User: The target is a nucleic acid-binding protein from Lactobacillales, or possibly one domain of it: MQWSLNEIRKRETINFDEVLDLEKNLKERYPEVISLTPVHVAGSVSYEDGLYLLDYQADYTLSLPSTRSLEQVDLVNDIPVNETFVTEDYLKEEKNLLEDENVLILERDAISLDESVADNIILEIPLRVLTPAEEENDNLPSGNDWEILSEEDYALKQEEKESEKKSPFASLDGLFD

The starting design is a 76-residue minibinder: STSRIKNFLKRIFKKLRKIERELEDVGADDPEEYERLEERYIQLYELAYVVLFIYKKENDDDEELEKLIKEFRKFQ

Co-folded model of the target and the binder:
Amino acid sequence: MQWSLNEIRKRETINFDEVLDLEKNLKERYPEVISLTPVHVAGSVSYEDGLYLLDYQADYTLSLPSTRSLEQVDLVNDIPVNETFVTEDYLKEEKNLLEDENVLILERDAISLDESVADNIILEIPLRVLTPAEEENDNLPSGNDWEILSEEDYALKQEEKESEKKSPFASLDGLFD
Amino acid sequence: STSRIKNFLKRIFKKLRKIERELEDVGADDPEEYERLEERYIQLYELAYVVLFIYKKENDDDEELEKLIKEFRKFQ
């Protein structure tokens, strides 16, 4: 589902209450996805003074394997999304807006609801996916379970410590310079 | 698509800014929530790094790449 920018400007506010099938999209981007229910999305897209405002609530259940046991976990989510889009032409007057606003850039003459919803679903996936029983026992037992998690956690902590000392940007600069 | 990757990266940046504000609000009063937010921040920071690397491979001489790198450097 998408709207042209001309349609949004002409109507000024478009209300929507839609059900999106995004399971194939998510599985292609995040192969560990077991299933995604139809995504209920209700909200509006509007235009005001060069700004395109997309505001909605998304309801869905995303099923993933537990990061600890690989058992299926059902994440029941209801998320608010508020996004602001601007055109590249609007950015030519940029001194007023870009530093202080989290704006998305329109290179196409349309806003895609599907793209916004899919991205926000992916970005809501937690690092640790645990069953309710695993959440109650989130204290690490001594022994093998601790060693497995500790090795993963240890690797992340070593990267973090090196980043603090040398900055991740120092490494990124070497890639982009 | 170039626009698709750029907007995904900007969505990550927005979440990173939100978590930075949440970390300031939580402070020492809730160490468990503070640690949860830090783990989330690190996860998203690393994802942003990977997405930026993918963007570079597709857009090596892109002026927008330099702007995205500059924005990413604000997250430390």
């Amino acid at each position: 589902m998408q709207w042209s920018l001309n349609e949004i400007r002409k109507r000024e506010t478009i209300n929507f209450d839609e059900v999106l099938d995004l399971e194939k999209n998510l599985k292609e981007r995040y192969p560990e996805v077991i299933s995604l229910t139809p995504v209920h999305v209700a909200g509006s897209v509007s235009y005001e003074d060069g700004l395109y405002l997309l505001d909605y609530q998304a309801d869905y259940t995303l099923s993933l394997p537990s990061t600890r046991s690989l058992e299926q976990v059902d994440l029941v989510n209801d998320i608010p999304v508020n996004e602001t889009f601007v055109t590249e032409d609007y950015l030519k007057e940029e001194k007023n807006l870009l530093e202080d606003e989290n704006v998305l850039i329109l290179e196409r003459d349309a806003i895609s609801l599907d793209e916004s919803v899919a991205d926000n679903i992916i970005l809501e996936i937690p690092l640790r996916v645990l069953t309710p029983a695993e959440e109650e026992n989130d204290n690490l037992p001594s022994g093998n379970d601790w060693e497995i998690l500790s090795e993963e956690d240890y690797a992340l902590k070593q990267e973090e410590k090196e980043s603090e000392k040398k900055s991740p940007f120092a490494s990124l600069d070497g890639l982009f310079d | 698509s170039t626009s698709r990757i750029k907007n995904f990266l900007k969505r990550i940046f927005k979440k990173l800014r939100k978590i930075e504000r949440e970390l300031e609000d939580v402070g020492a009063d809730d160490p468990e929530e503070y640690e949860r937010l830090e783990e989330r921040y690190i996860q998203l920071y690393e994802l942003a790094y990977v997405v930026l690397f993918i963007y570079k491979k597709e857009n090596d001489d892109d002026e927008e790449l330099e702007k995205l790198i500059k924005e990413f450097r604000k997250f430390q």

Where does it sit?

Model: Its first helix lies across the target's L104 and I105 loop and a helical patch containing D119, I122 and L123, with acidic E83, E107 and E124 nearby. Its second helix reaches the target loop from I125 to L127. All structures and binding outcomes here are computed, and none has been tested experimentally. Mutations are always in the binder, and each variant is compared with the parent, the best design so far.

User: What does K56R do?

Model: Predicted affinity is essentially unchanged. Position 56, in the binder's second helix, has no steady target contact as lysine or arginine, and the charge is preserved. Binder R4 stops packing against target E115, with no evident cost. The starting design remains the parent.

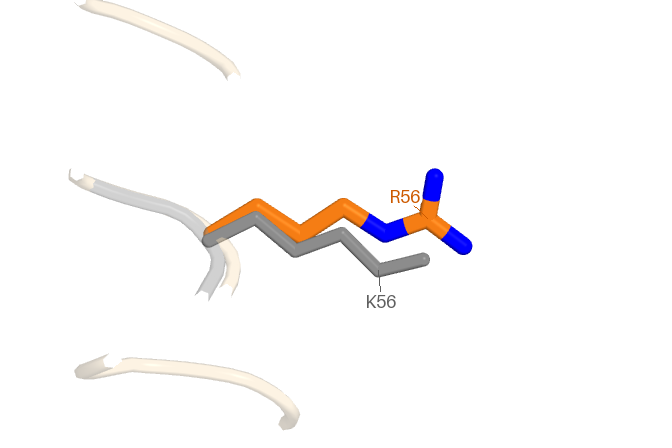
K56R, with the old side chain in gray and the new in orange; target residues, blue in these close-ups, are too distant to appear. Here and below, any dashes link polar atoms that lie close in one sampled model; the text follows the consensus of the predictions, so the two can differ.

User: And R11Q/R73H?

Model: Predicted affinity falls sharply. In the first helix, R11 forms salt bridges with target E83 and D119 and packs against L104 and S116. Glutamine hydrogen-bonds to E83 and touches L104 and L123, but has no charge for salt bridges, and the pose shifts. Position 73, in the third helix, makes no steady contact either way. Losing R11 is the likelier cause, though the pair does not isolate it.

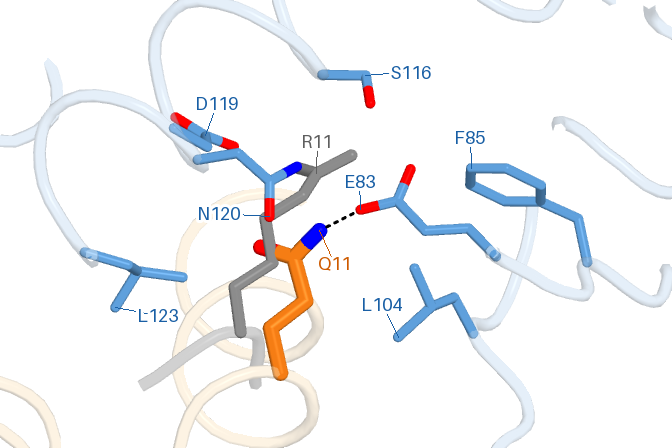
R11Q amid target E83, L104, S116, D119 and L123.

User: What about R73K alone?

Model: The predicted effect is neutral. Neither side chain holds on to the target, and lysine keeps the positive charge. This shows that position 73 need not be arginine, but it does not clear histidine. The parent stays.

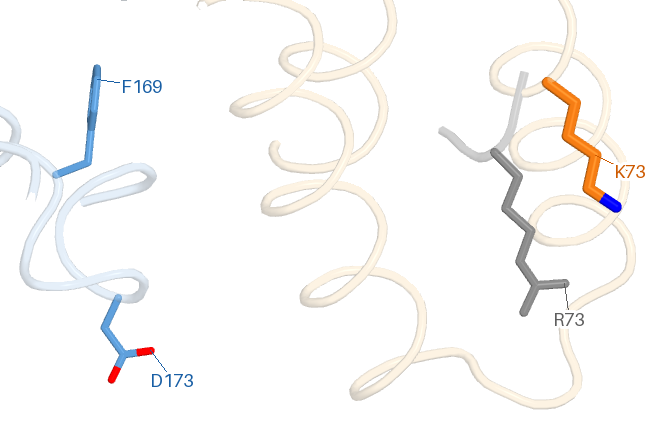
R73K near target F169 and D173.

User: How does K14L fare?

Model: Predicted binding stays about level. This first-helix lysine hydrogen-bonds to the backbone of target N82, whereas leucine packs against N102 and L104. The pose shifts, and binder K15 gains a hydrogen bond to target N120 while binder N7 loses its packing on L104. The gains and losses seem to offset each other, and K14 is retained.

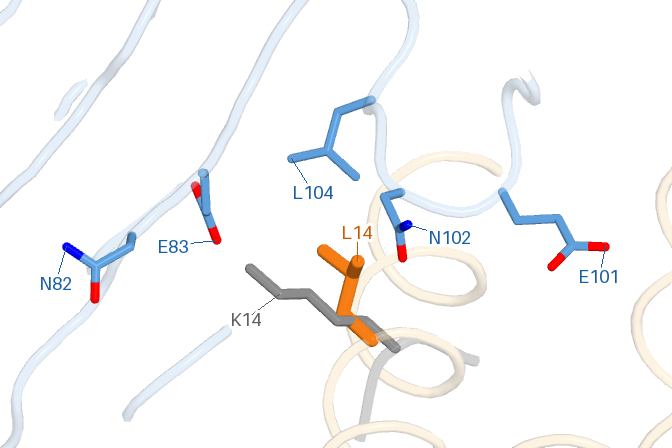
K14L beside target N82, N102 and L104.

User: What happens with L52F?

Model: It is predicted to impair binding. Neither residue at this second-helix position contacts the target steadily, yet the pose shifts and binder K6 comes away from target I105. The effect may be indirect, perhaps through the packing of the binder's own helices.

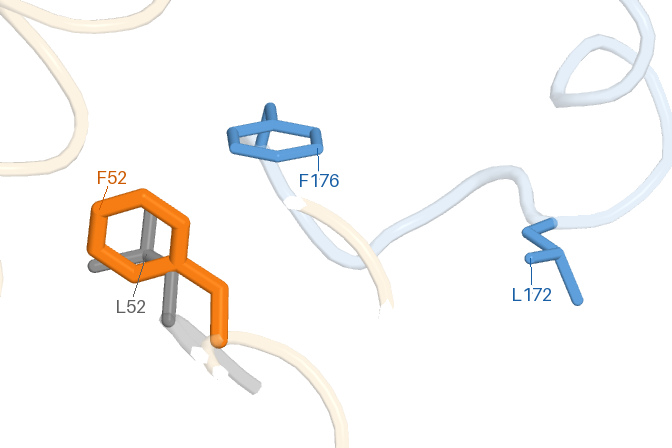
L52F near target L172 and F176.

User: And K10H/L52A?

Model: Here the predicted effect is negative. Histidine at position 10 packs against target L104 as lysine does, and A52 makes no steady contact. In the shifted pose, binder K6 loses target I105, binder F8 loses I122, and binder E64 approaches the like charges of E88 and E107. Both variants that replace L52 move the pose, suggesting that leucine fits there, although K10H may contribute.

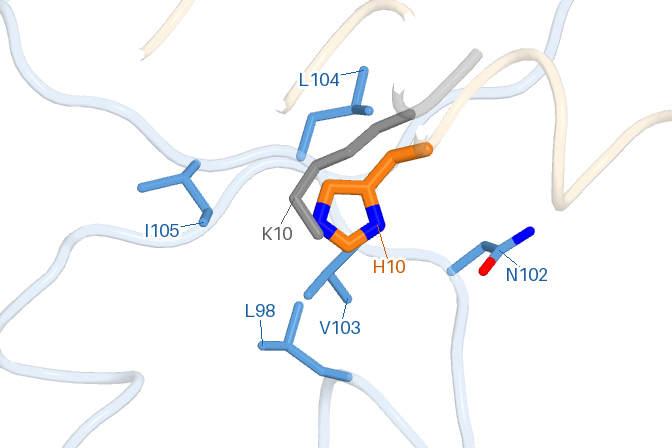
K10H next to target N102, V103, L104 and I105.

User: What does R4E/K6L give?

Model: There is no real change in predicted affinity. In the binder's N-terminal loop, R4 forms a salt bridge with target D119 but lies near the like-charged target R29. Glutamate gives up that bridge and has its own charge clash, with E115. Leucine at position 6 keeps the packing on I105 but drops the salt bridge to E107. Those two bridges appear dispensable, at least in this combination, and the parent stands.

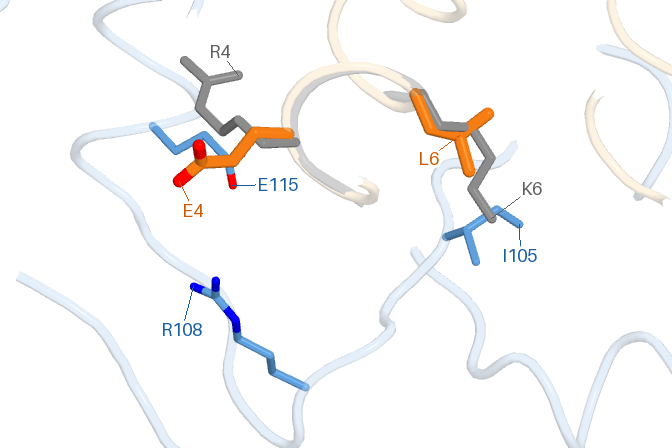
R4E/K6L with target I105, R108 and E115.

User: How about I42E?

Model: Predicted affinity holds steady. This second-helix position has no lasting target contact before or after, so the new charge apparently finds little to attract or repel. The mutation is not carried forward.

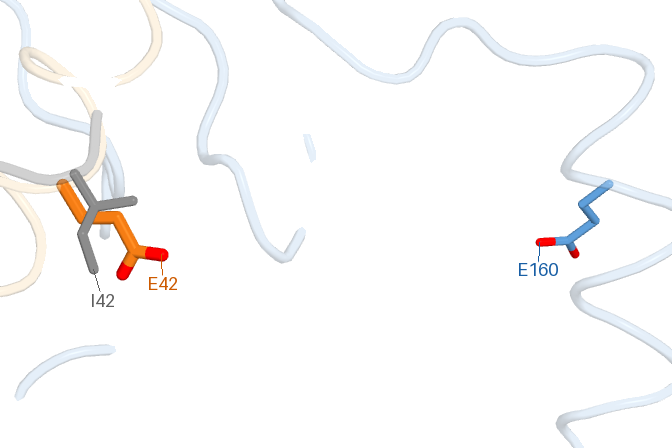
I42E near target E160.

User: What comes of I12K/R73F?

Model: The pair is predicted to diminish binding. I12, in the first helix, packs against target L123. Lysine loses that contact, and the binder adopts a different pose. Position 73 again has no steady partner. A charged side chain plausibly suits the nonpolar L123 patch poorly, but an aromatic residue at 73 could also play a part.

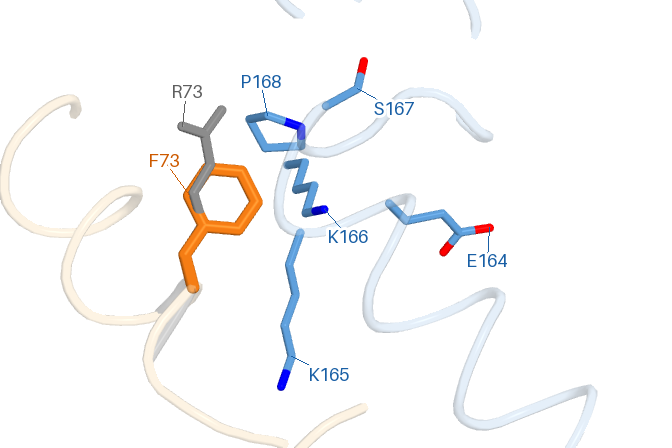
R73F beside the target stretch from E164 to P168.

User: And R17M/F72W?

Model: The predicted effect is negligible. First-helix R17 hydrogen-bonds to target N102, which methionine only grazes, and third-helix position 72 has no steady contact with either ring. The pose shifts, with binder K10 gaining a backbone hydrogen bond to N102 and binder K6 leaving I105. That new bond may compensate for the lost one. Neither mutation is kept.

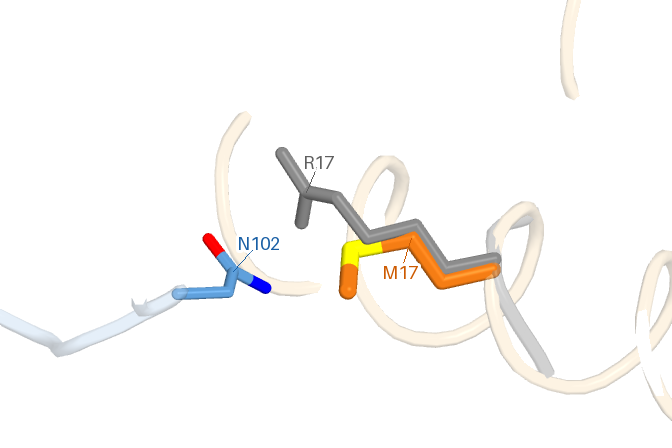
R17M next to target N102.

User: What about R4S/E32R?

Model: Predicted affinity rises, and this variant becomes the parent. Serine at position 4 only brushes target E115, giving up the D119 salt bridge but also ending the charge clash with target R29. In the second helix, E32 has no steady contact, while arginine just reaches target D138.

Relief of repulsion could help, since serine, unlike the earlier glutamate, brings no clash of its own. So could added positive charge near an acidic target. The two mutations arrive together, so neither can take the credit.

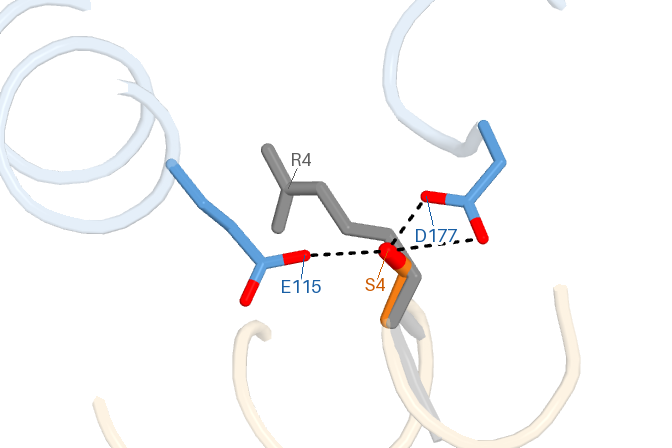
R4S with target E115 and D177.

User: What does S3P do on that parent?

Model: It is predicted to improve binding, and it is carried forward in the new parent. In the N-terminal loop, serine rests against target E107, whereas proline packs against target R29, E115 and F176. The pose shifts so that binder S4 hydrogen-bonds to E107 and makes a backbone hydrogen bond with E115, and binder R32 packs against N139. Proline offers a nonpolar ring and restricts the backbone, which may settle the loop into this arrangement.

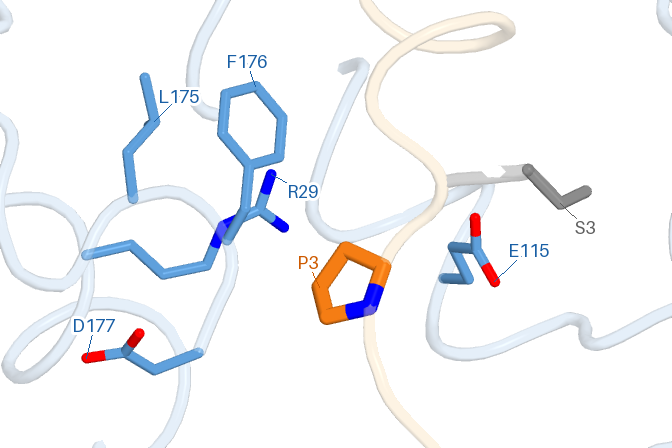
S3P among target R29, E115, L175, F176 and D177.

User: How does K10R compare?

Model: It leaves predicted binding much as it is. Both side chains pack against target L104 and I105, probably through their long aliphatic stems, and arginine adds no new partner. The parent keeps K10.

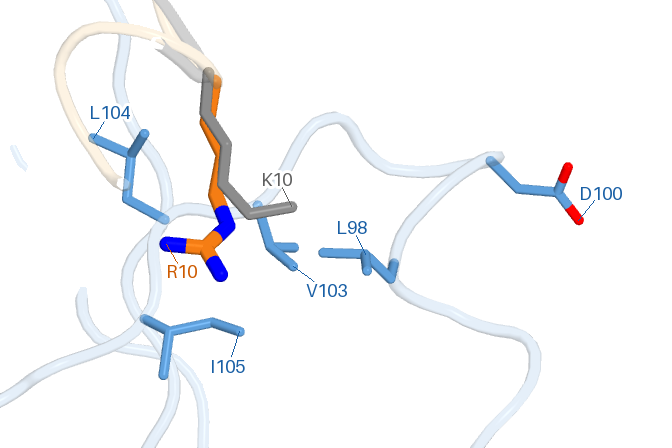
K10R alongside target V103, L104 and I105.

User: And I69M?

Model: Predicted affinity hardly moves, so the parent stays. This third-helix position has no steady target contact in either form. Elsewhere, binder Q43 loses its hydrogen bonds to the backbone of target I125 and L127, apparently without penalty.

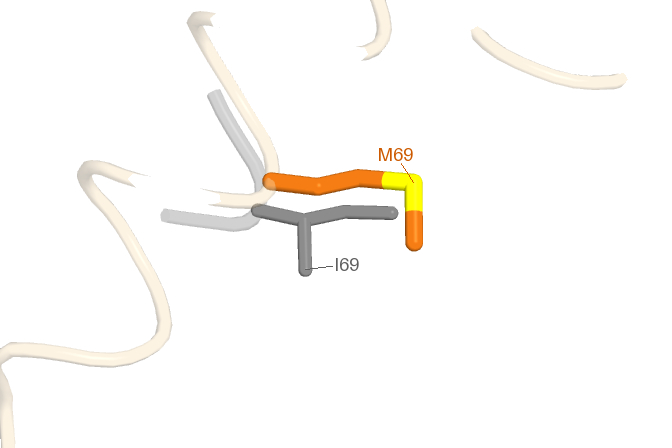
I69M, with no target residue close enough to be drawn.

User: What happens with Q43F?

Model: The predicted effect is neutral. In the second helix, glutamine hydrogen-bonds to the backbone of target I125 and L127 and packs against L127. Phenylalanine cannot make those bonds, but it keeps the L127 packing and adds F169, while binder E71 comes to touch target E101. This spot seems to accept polar or aromatic contact about equally. Q43 remains.

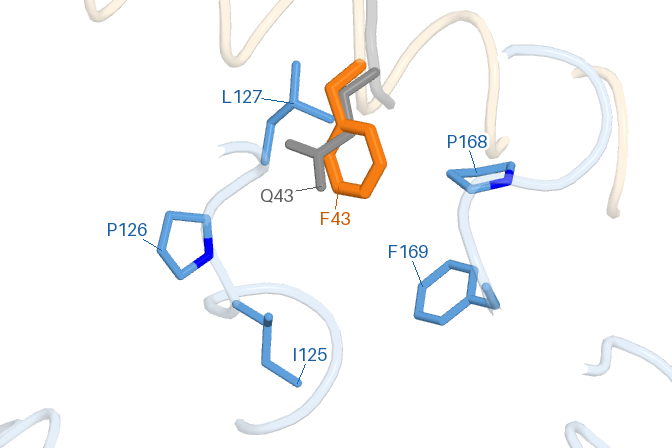
Q43F beside target I125, P126, L127 and F169.

User: What about I5T/V51I?

Model: Predicted affinity falls. In the parent, I5 in the first helix and V51 in the second both pack against target F176. Neither replacement keeps a steady contact, and binder F8 loses F176 as well. Threonine is smaller and more polar than isoleucine, and the extra carbon at 51 may fit poorly. Either could unsettle this nonpolar cluster, and their effects cannot be separated.

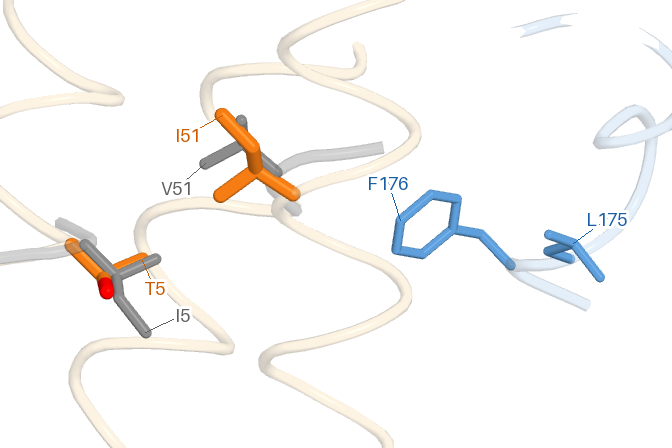
I5T/V51I near target L175 and F176.

User: Which design is best overall?

Model: The one carrying S3P/R4S/E32R, which has a confidently modelled interface and higher predicted affinity than the start: STPSIKNFLKRIFKKLRKIERELEDVGADDPREYERLEERYIQLYELAYVVLFIYKKENDDDEELEKLIKEFRKFQ

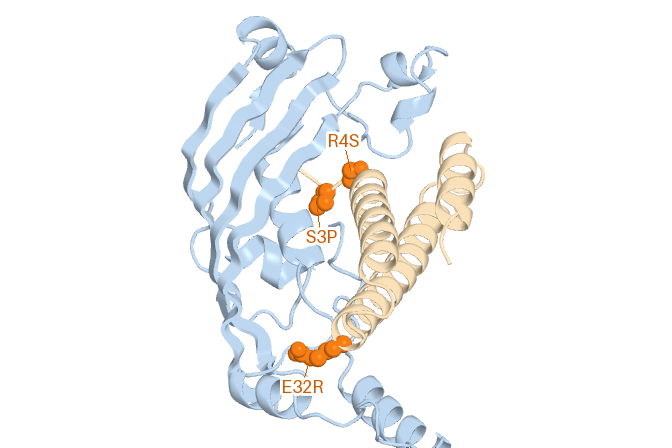
The final complex, with the target in pale blue, the binder in pale orange and the side chains changed from the start as orange spheres.

User: So what does this target want from a binder?

Model: The predictions favor nonpolar packing bordered by positive charges. On the first helix, F8 and I12 cover target L123, with F8 also reaching I122 and F176. R11 bridges target E83 and D119, and K15 pairs with E124, though K15 is never varied. Binder I5 and V51 gather around target F176, while binder L47, V50 and I54, also unvaried, cover F169 and L172.

At the N-terminus, the models favor proline at 3 against target R29, E115 and F176. Small, polar S4 accompanies it, along with R32 in the second helix, and those two are supported only as a pair. Position 14 accepts lysine or leucine, 10 accepts lysine or arginine, and 43 accepts glutamine or phenylalanine. Single changes at 42, 56, 69 and 73, which lack steady contacts, offer no predicted gain.

The predictions argue against replacing L52, even though it has no steady target contact. With less certainty, because the evidence comes from paired mutations, they also argue against removing the charge at 11, placing one at 12, or disturbing the side chains that surround target F176.